The target is a KTSC domain-containing protein from Eurybiavirus. An antibody Fv is modelled against a site formed mainly by two loops, their adjoining strands and a helix.

Target sequence: MAAKKHTFDIGTLSSAIDKISMQGSKVFINFSGNEKTYEYSWKPANRDFLSALEGFVKNPESFSLGRFYNDSLRNGDLIQVSV

Starting Fv: VH: QVQLVQSGAEVKKPGASVKVSCKASGYTSTSDRISWVRQAPGQGLEWMGVISNSGKTNYAQKLQGRVTMTTDTSTSTAYMELRSLRSDDTAVYYCARRLDSNKHVWGQGTTVTVSS VL: DIQMTQSPSSLSASVGDRVTITCRASEDVNIFLSWYQQKPGKAPKLLIYAADNLQTGVPSRFSGSGSGTDFTLTISSLQPEDFATYYCQQFLDGPTFGQGTKLEIK

This is the structural model for those sequences.
């Protein structure tokens, strides 16, 4: 099965996050004011996670992307890939 | 290199509006965000909001409904308009922009005084 | 809103002292906290980005540490030009500043 590629340009709305893109089981994040790209893993079948991001793109005022990212790390929906 | 030059000081009466400009000079950055911060006399810093080059905005909730931020990309100028002014809107208003991961540029500040 | 509480509100210190200023967030802000220096009549200057990232042109005697809710700015050996007001700012969501810490010469 080919994984869908999603790219979100959200830095102008989020104080913490400039860009999120997703490919397969990977999520790539660029934080505000930082050129470095950080890599995470996620489960592509996690419909709630993907649906929340798609909802944010449609209605950026509806919730905080920075808090969503922070919560996702805490609950294990995102796991940072080491070096 | 890049400077942010703001419009001059303003004196306003309660109920009026003020529009502060912030012009980038030097090279035009690929950064797509301009932030606005104010500071009342003798007080700390207060974030007001941010605007992108595409015109999308995110305002501090306390100011929602009274503030409008705009940009004119052809002149590399950002604007902040604050309406229905009160005496507690007296402050220095700053614009700021990140050029890259290690460099942040601030405007010189614009003093707005609201007095009857 | 995420509330930022700085401690102390003011501090007197001598040239050469090691100075520590703390900042506590009302909720977990991860590493999304910056430190600013401001001298009277001047715009703020970014010192530390994202908890511990020292900005270009900022002397190495400045350092930042912390994550989550508790953050620290340290000046290892105070210099005359370091007398200023220092602010922390969270930028996880709806950026907010601490109330400031005024550092004065003893």
């Amino acid at each position: 099965m080919a994984a869908k590629k999603h790219t979100f340009d959200i830095g102008t709305l989020s104080s913490a996050i400039d860009k999120i893109s997703m490919q397969g089981s990977k999520v790539f994040i660029n934080f505000s004011g930082n050129e470095k790209t950080y890599e995470y893993s996620w489960k592509p079948a996690n419909r709630d996670f993907l649906s929340a991001l798609e909802g944010f793109v449609k209605n950026p005022e509806s919730f905080s992307l920075g808090r969503f990212y922070n919560d996702s790390l805490r609950n294990g929906d995102l796991i940072q890939v080491s070096v | 290199q890049v400077q942010l030059v703001q419009s001059g000081a303003e004196v306003k009466k309660p109920g009026a509006s003020v529009k502060v400009s912030c012009k980038a000079s030097g090279y035009t950055s690929t950064s797509d965000r301009i932030s606005w911060v104010r500071q009342a006399p003798g007080q700390g810093l207060e974030w007001m909001g941010v605007i992108s080059n595409s015109g999308k905005t995110n305002y501090a909730q306390k100011l929602q409904g009274r503030v409008t931020m705009t940009t004119d990309t052809s002149t590399s100028t950002a604007y902040m308009e604050l309406r229905s002014l009160r005496s507690d809107d007296t402050a220095v208003y700053y614009c700021a922009r990140r050029l890259d991961s290690n460099k942040h540029v601030w405007g010189q500040g614009t003093t707005v005084t609201v007095s009857s | 809103d995420i509330q930022m509480t700085q401690s102390p509100s003011s501090l007197s210190a001598s040239v050469g002292d090691r100075v520590t200023i703390t900042c506590r967030a009302s909720e977990d802000v991860n590493i999304f906290l910056s430190w600013y220096q401001q001298k009277p009549g001047k715009a703020p200057k970014l010192l530390i980005y994202a908890a511990d990232n020292l900005q270009t042109g900022v002397p190495s005697r400045f350092s930042g540490s912390g994550s989550g809710t508790d953050f620290t700015l340290t000046i290892s050996s105070l210099q005359p030009e370091d007398f200023a007001t220092y602010y922390c700012q969270q930028f996880l969501d709806g950026p907010t500043f601490g109330q400031g810490t005024k550092l004065e010469i003893k």

Numbering is sequential along each chain. Antibody residues are marked VH or VL, and unmarked residues are the target's. All structures and outcomes come from computation rather than experiment. Each round modifies the reference, meaning the best design so far.

Problem: Is VH S101Y with VL F91M and VL L92E predicted to bind better, worse or the same as the starting reference?

Solution: Far worse. Originally, VH S101 rests against N34, VL F91 against S15 and A16, and VL L92 against helix residues G66, R67 and N70. The variant cannot be placed reliably. Burying glutamate against the helix may be costly, but no substitution is tested alone.

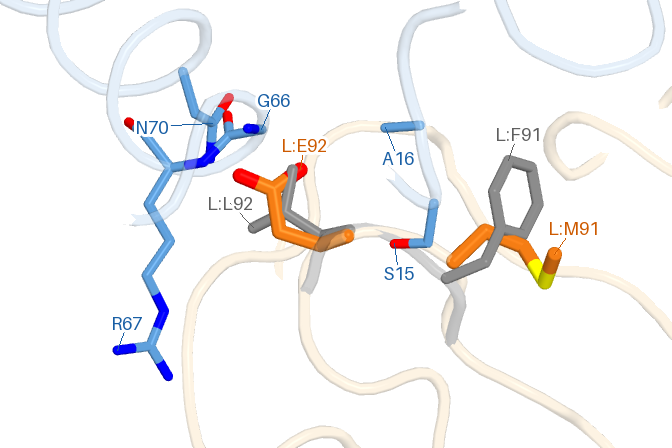
VL L92E and VL F91M overlaid on the reference pose near S15, A16 and R67, with old side chains gray, new ones orange and target residues blue. Here and below, any dashes link polar atoms that lie close in one sampled model; the description keeps to bonds found in a majority of the models.

Problem: Is predicted binding worse with VL D28A, VL Y49E and VL L92A?

Solution: Yes, much worse, with no dependable pose. The substitutions remove side chains that form a salt bridge with R74 (VL D28), hydrogen-bond to the S32 backbone (VL Y49) and cover the helix (VL L92). Any of these losses could matter.

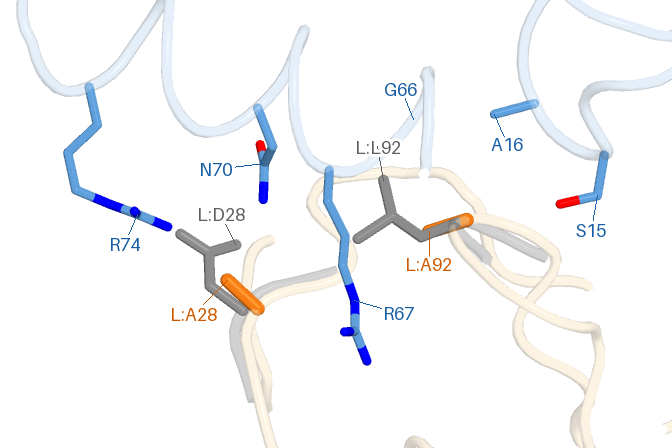
VL L92A and VL D28A overlaid on the reference pose near R67, N70 and R74.

Problem: Does VH R33E with VL F91Y and VL D93E retain, exceed or fall short of the reference's predicted binding?

Solution: It falls far short. VH R33 pairs with D18 and hydrogen-bonds to the G11 and S14 backbones. Glutamate would plausibly repel D18, though the variant's placement is uncertain and the VL substitutions may contribute.

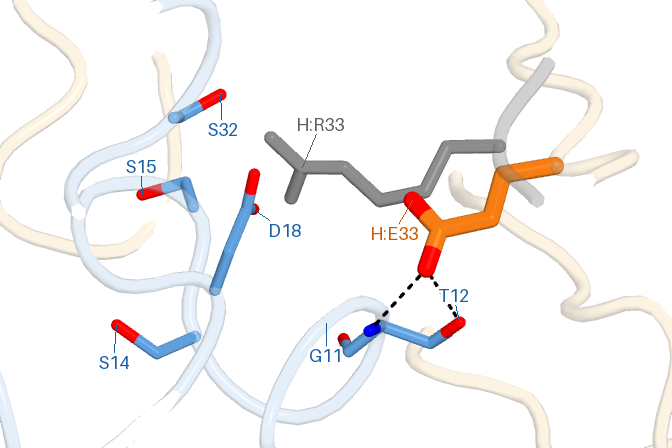
VH R33E near G11, S14 and D18.

Problem: Is predicted binding better, worse or the same with VH R33Y, VH V50F and VH R98K?

Solution: Far worse, and no clear pose emerges. Tyrosine cannot keep the D18 salt bridge. Phenylalanine may crowd T12, which VH V50 only grazes, while lysine may alter VH R98's contact with G33.

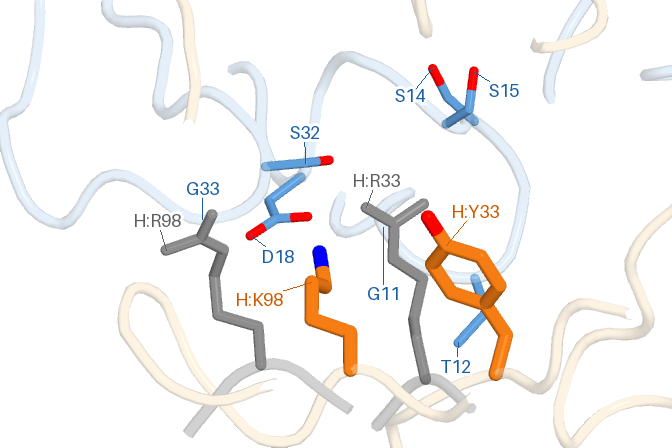
VH R33Y and VH R98K near D18, S32 and G33.

Problem: Is VH K56S with VH D100A and VL F91W predicted to bind worse than the reference?

Solution: No, it is better, and becomes the reference. VH S56 trades lysine's contact with L13 for a hydrogen bond to T12. VH A100 sits against E35, probably relieving repulsion between two acids. VL W91 keeps the A16 contact and backbone hydrogen bond to S15, while its larger ring reaches S32. Their individual contributions cannot be separated.

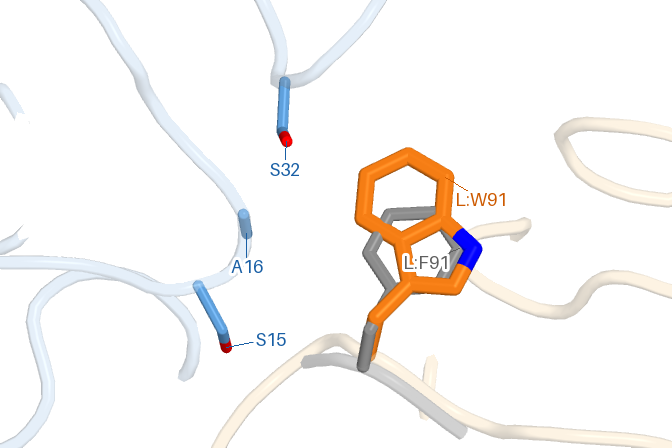
VL F91W near S15, A16 and S32.

Problem: Does VH S52G with VH R98G and VL V29G retain, exceed or fall short of the new reference's modelled binding?

Solution: It falls far short, without a convincing pose. The replaced residues only brush the target: VH S52 at T12, VH R98 at S32 and G33, and VL V29 at N70. Contacts explain little here, but glycines may loosen the antibody loops.

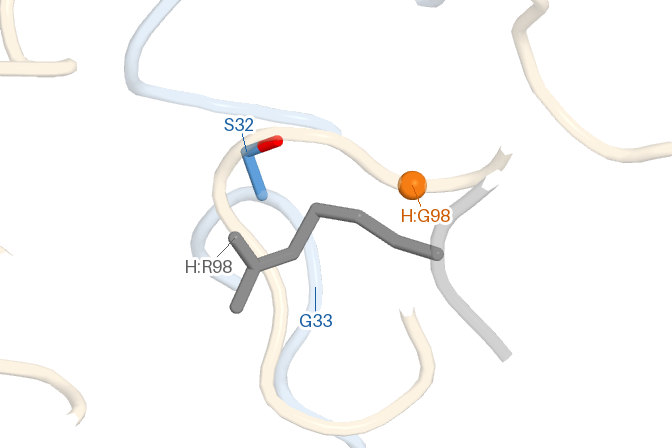
VH R98G overlaid on the reference pose near S32 and G33.

Problem: Is expected binding better, worse or the same with VH R33Y, VH S56Y and VL D93N?

Solution: Much worse. No reliable complex emerges, perhaps because the charges that pair with D18 (VH R33) and R67 (VL D93) both disappear. A bulky ring also replaces the serine bonded to T12.

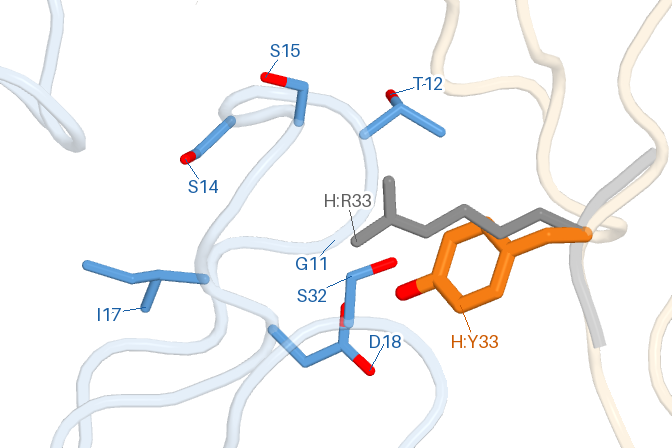
VH R33Y overlaid on the reference pose near G11, T12 and D18.

Problem: Is VH R33K predicted to bind worse than the reference?

Solution: No, it is better, and is carried forward. Like arginine, lysine bonds to the G11 backbone, touches T12 and pairs with D18. These unchanged contacts do not explain the gain, though the smaller charged group may fit more easily.

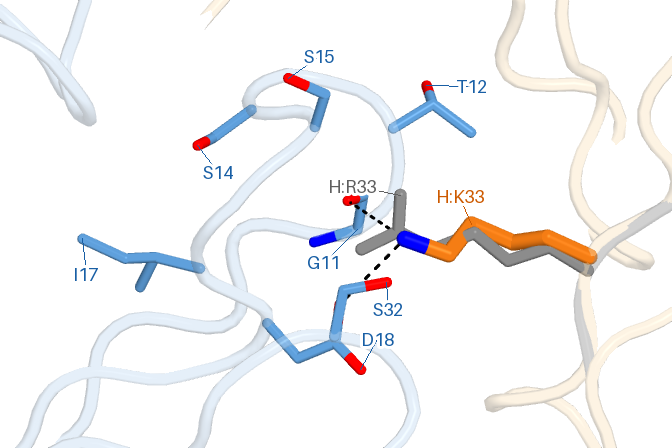
VH R33K near G11, T12 and D18.

Problem: Does VL L92F retain, exceed or fall short of the reference's computed binding?

Solution: It falls far short. Leucine lies against G66 and R67, and this substitution alone leaves the antibody without a trustworthy pose. The space beside the helix probably suits leucine's shape better than a rigid ring.

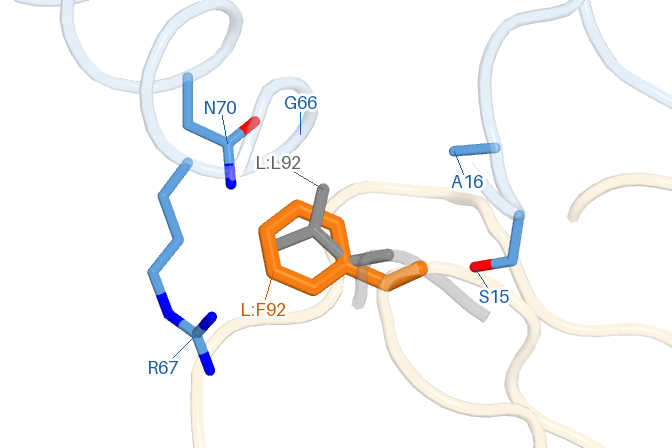
VL L92F near G66, R67 and N70.

Problem: Is predicted binding better, worse or the same with VH S56K, VL F32L and VL D93S?

Solution: Far worse, with the pose unresolved. In the reference, VH S56 bonds to T12, VL F32 nestles against F31 and Y69, and VL D93 engages S64 and R67. Losing the aromatic contact or the R67 salt bridge could be responsible.

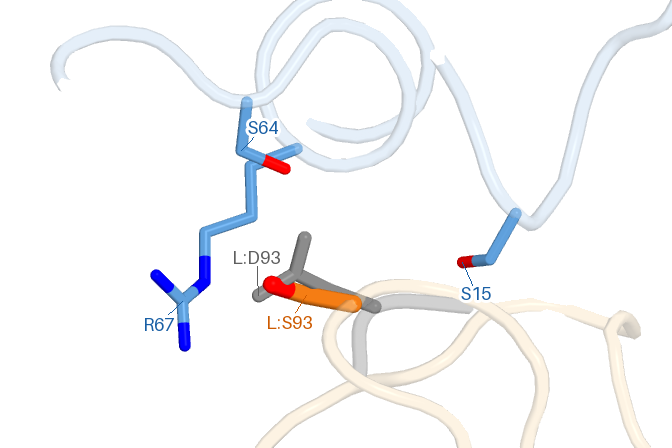
VL D93S near S15, S64 and R67.

Problem: Is VH S101N predicted to bind worse than the reference?

Solution: No, it is about equivalent, and serine stays. A backbone hydrogen bond to G33 gives way to a glancing contact with E35, while VL Y49 gains contact with G33. These changes may offset each other.

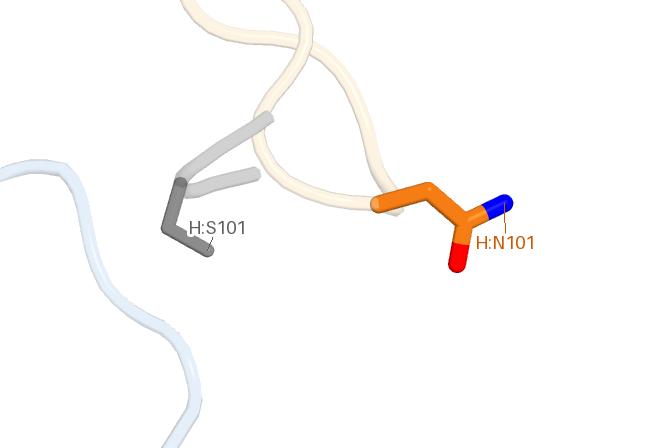
VH S101N with the old binder overlaid on the new pose and no target residue close enough to draw.

Problem: Does VH S52N with VL F32L and VL Y49I retain, exceed or fall short of the reference's predicted binding?

Solution: It falls far short, and its placement is doubtful. VH S52 only skims T12, so the lost rings are likelier causes. Leucine may cover F31 and Y69 poorly, and isoleucine lacks a hydroxyl for the S32 backbone.

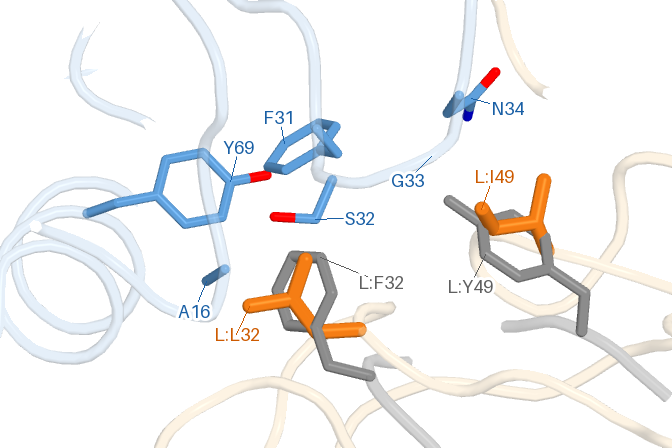
VL Y49I and VL F32L near F31, S32 and Y69.

Problem: Is modelled binding better, worse or the same with VH R98S, VH S101L and VL E27W?

Solution: Far worse. VL W27 touches R67 but loses the salt bridge, VH S98 scarcely reaches G33, and VH L101 swaps a backbone bond to G33 for contact with N34. VL Y49 and VL W91 also lose hydrogen bonds, and new contacts elsewhere apparently fail to compensate.

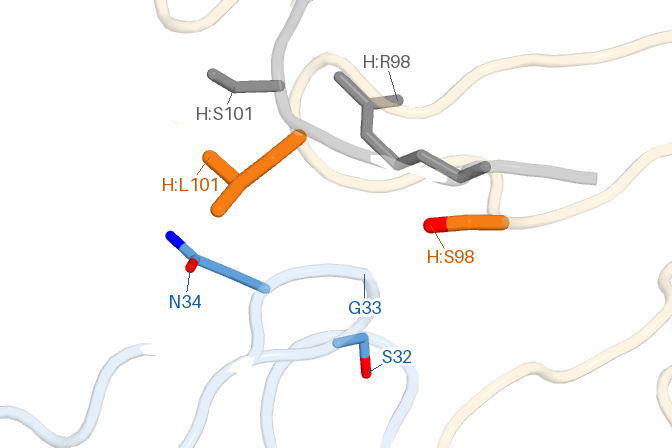
VH S101L and VH R98S near S32, G33 and N34, with the old binder overlaid on the new pose.

Problem: Is VH I34L with VL I31N and VL N53K predicted to bind worse than the reference?

Solution: No, it is better, and all three are kept. None of these positions contacts the target steadily beforehand, and afterwards only VL K53 grazes Y38. VL F32 gains contact with A16 and VL Y49 with G33, suggesting an indirect effect whose source is unclear.

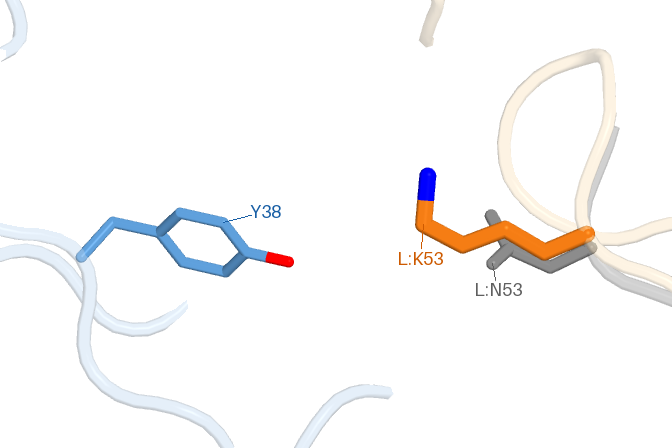
VL N53K near Y38.

Problem: Does VH S52T with VH N58Q and VL W91M retain, exceed or fall short of the new reference's expected binding?

Solution: It falls far short. VH T52 gains contact with G11, but VH Q58 loses the hydrogen bond to T12's backbone. VL M91 keeps its backbone bonds without tryptophan's packing against A16 and S32, and VL Y49 loses its hold on S32 through N34. Weaker contact with both target loops may explain the drop.

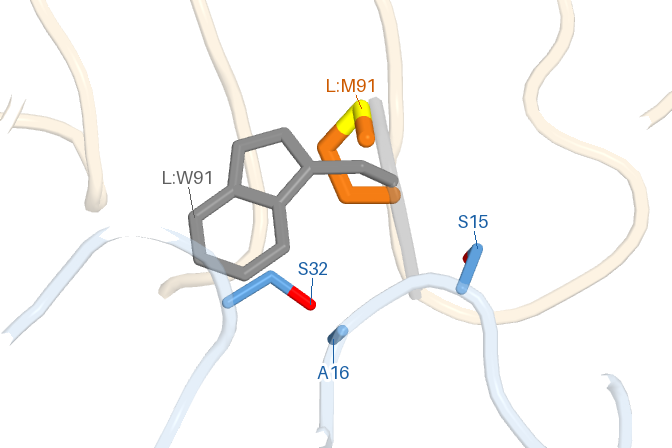
VL W91M near S15, A16 and S32.

The best design comes from round 14 and is predicted to bind far better than the start. It carries R33K, I34L, K56S and D100A in VH, and I31N, N53K and F91W in VL.

Final Fv: VH: QVQLVQSGAEVKKPGASVKVSCKASGYTSTSDKLSWVRQAPGQGLEWMGVISNSGSTNYAQKLQGRVTMTTDTSTSTAYMELRSLRSDDTAVYYCARRLASNKHVWGQGTTVTVSS VL: DIQMTQSPSSLSASVGDRVTITCRASEDVNNFLSWYQQKPGKAPKLLIYAADKLQTGVPSRFSGSGSGTDFTLTISSLQPEDFATYYCQQWLDGPTFGQGTKLEIK

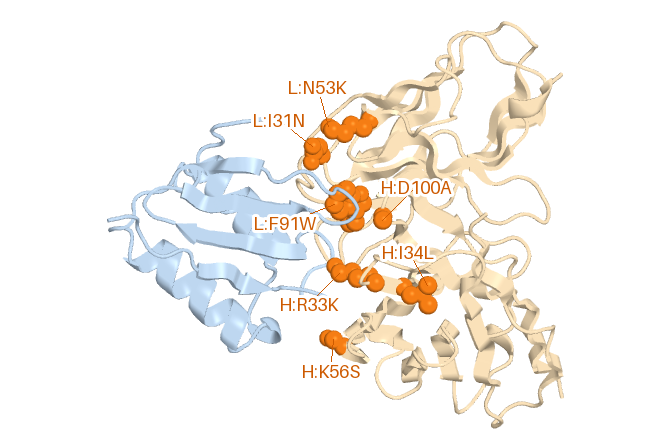
The final complex, with the target pale blue, the binder pale orange and side chains that differ from the start as orange spheres.

For this target, the predictions favor complementary charges: a positive residue at VH 33, preferably lysine, facing D18, and acids at VL 27, VL 28 and VL 93 facing R67 and R74. They favor aromatic side chains at VL F32 against F31 and Y69, VL W91 against A16 and S32, and VL Y49 along S32 through N34. Leucine suits VL 92 beside the helix, while small polar residues supply hydrogen bonds, VH S56 and VH N58 to T12 and VL N30 to N70.

The predictions most directly disfavor phenylalanine at VL 92. With less certainty, since these changes come in groups, they also argue against removing salt bridges or aromatic rings, placing an acid at VH 100 beside E35, and introducing several glycines into the loops.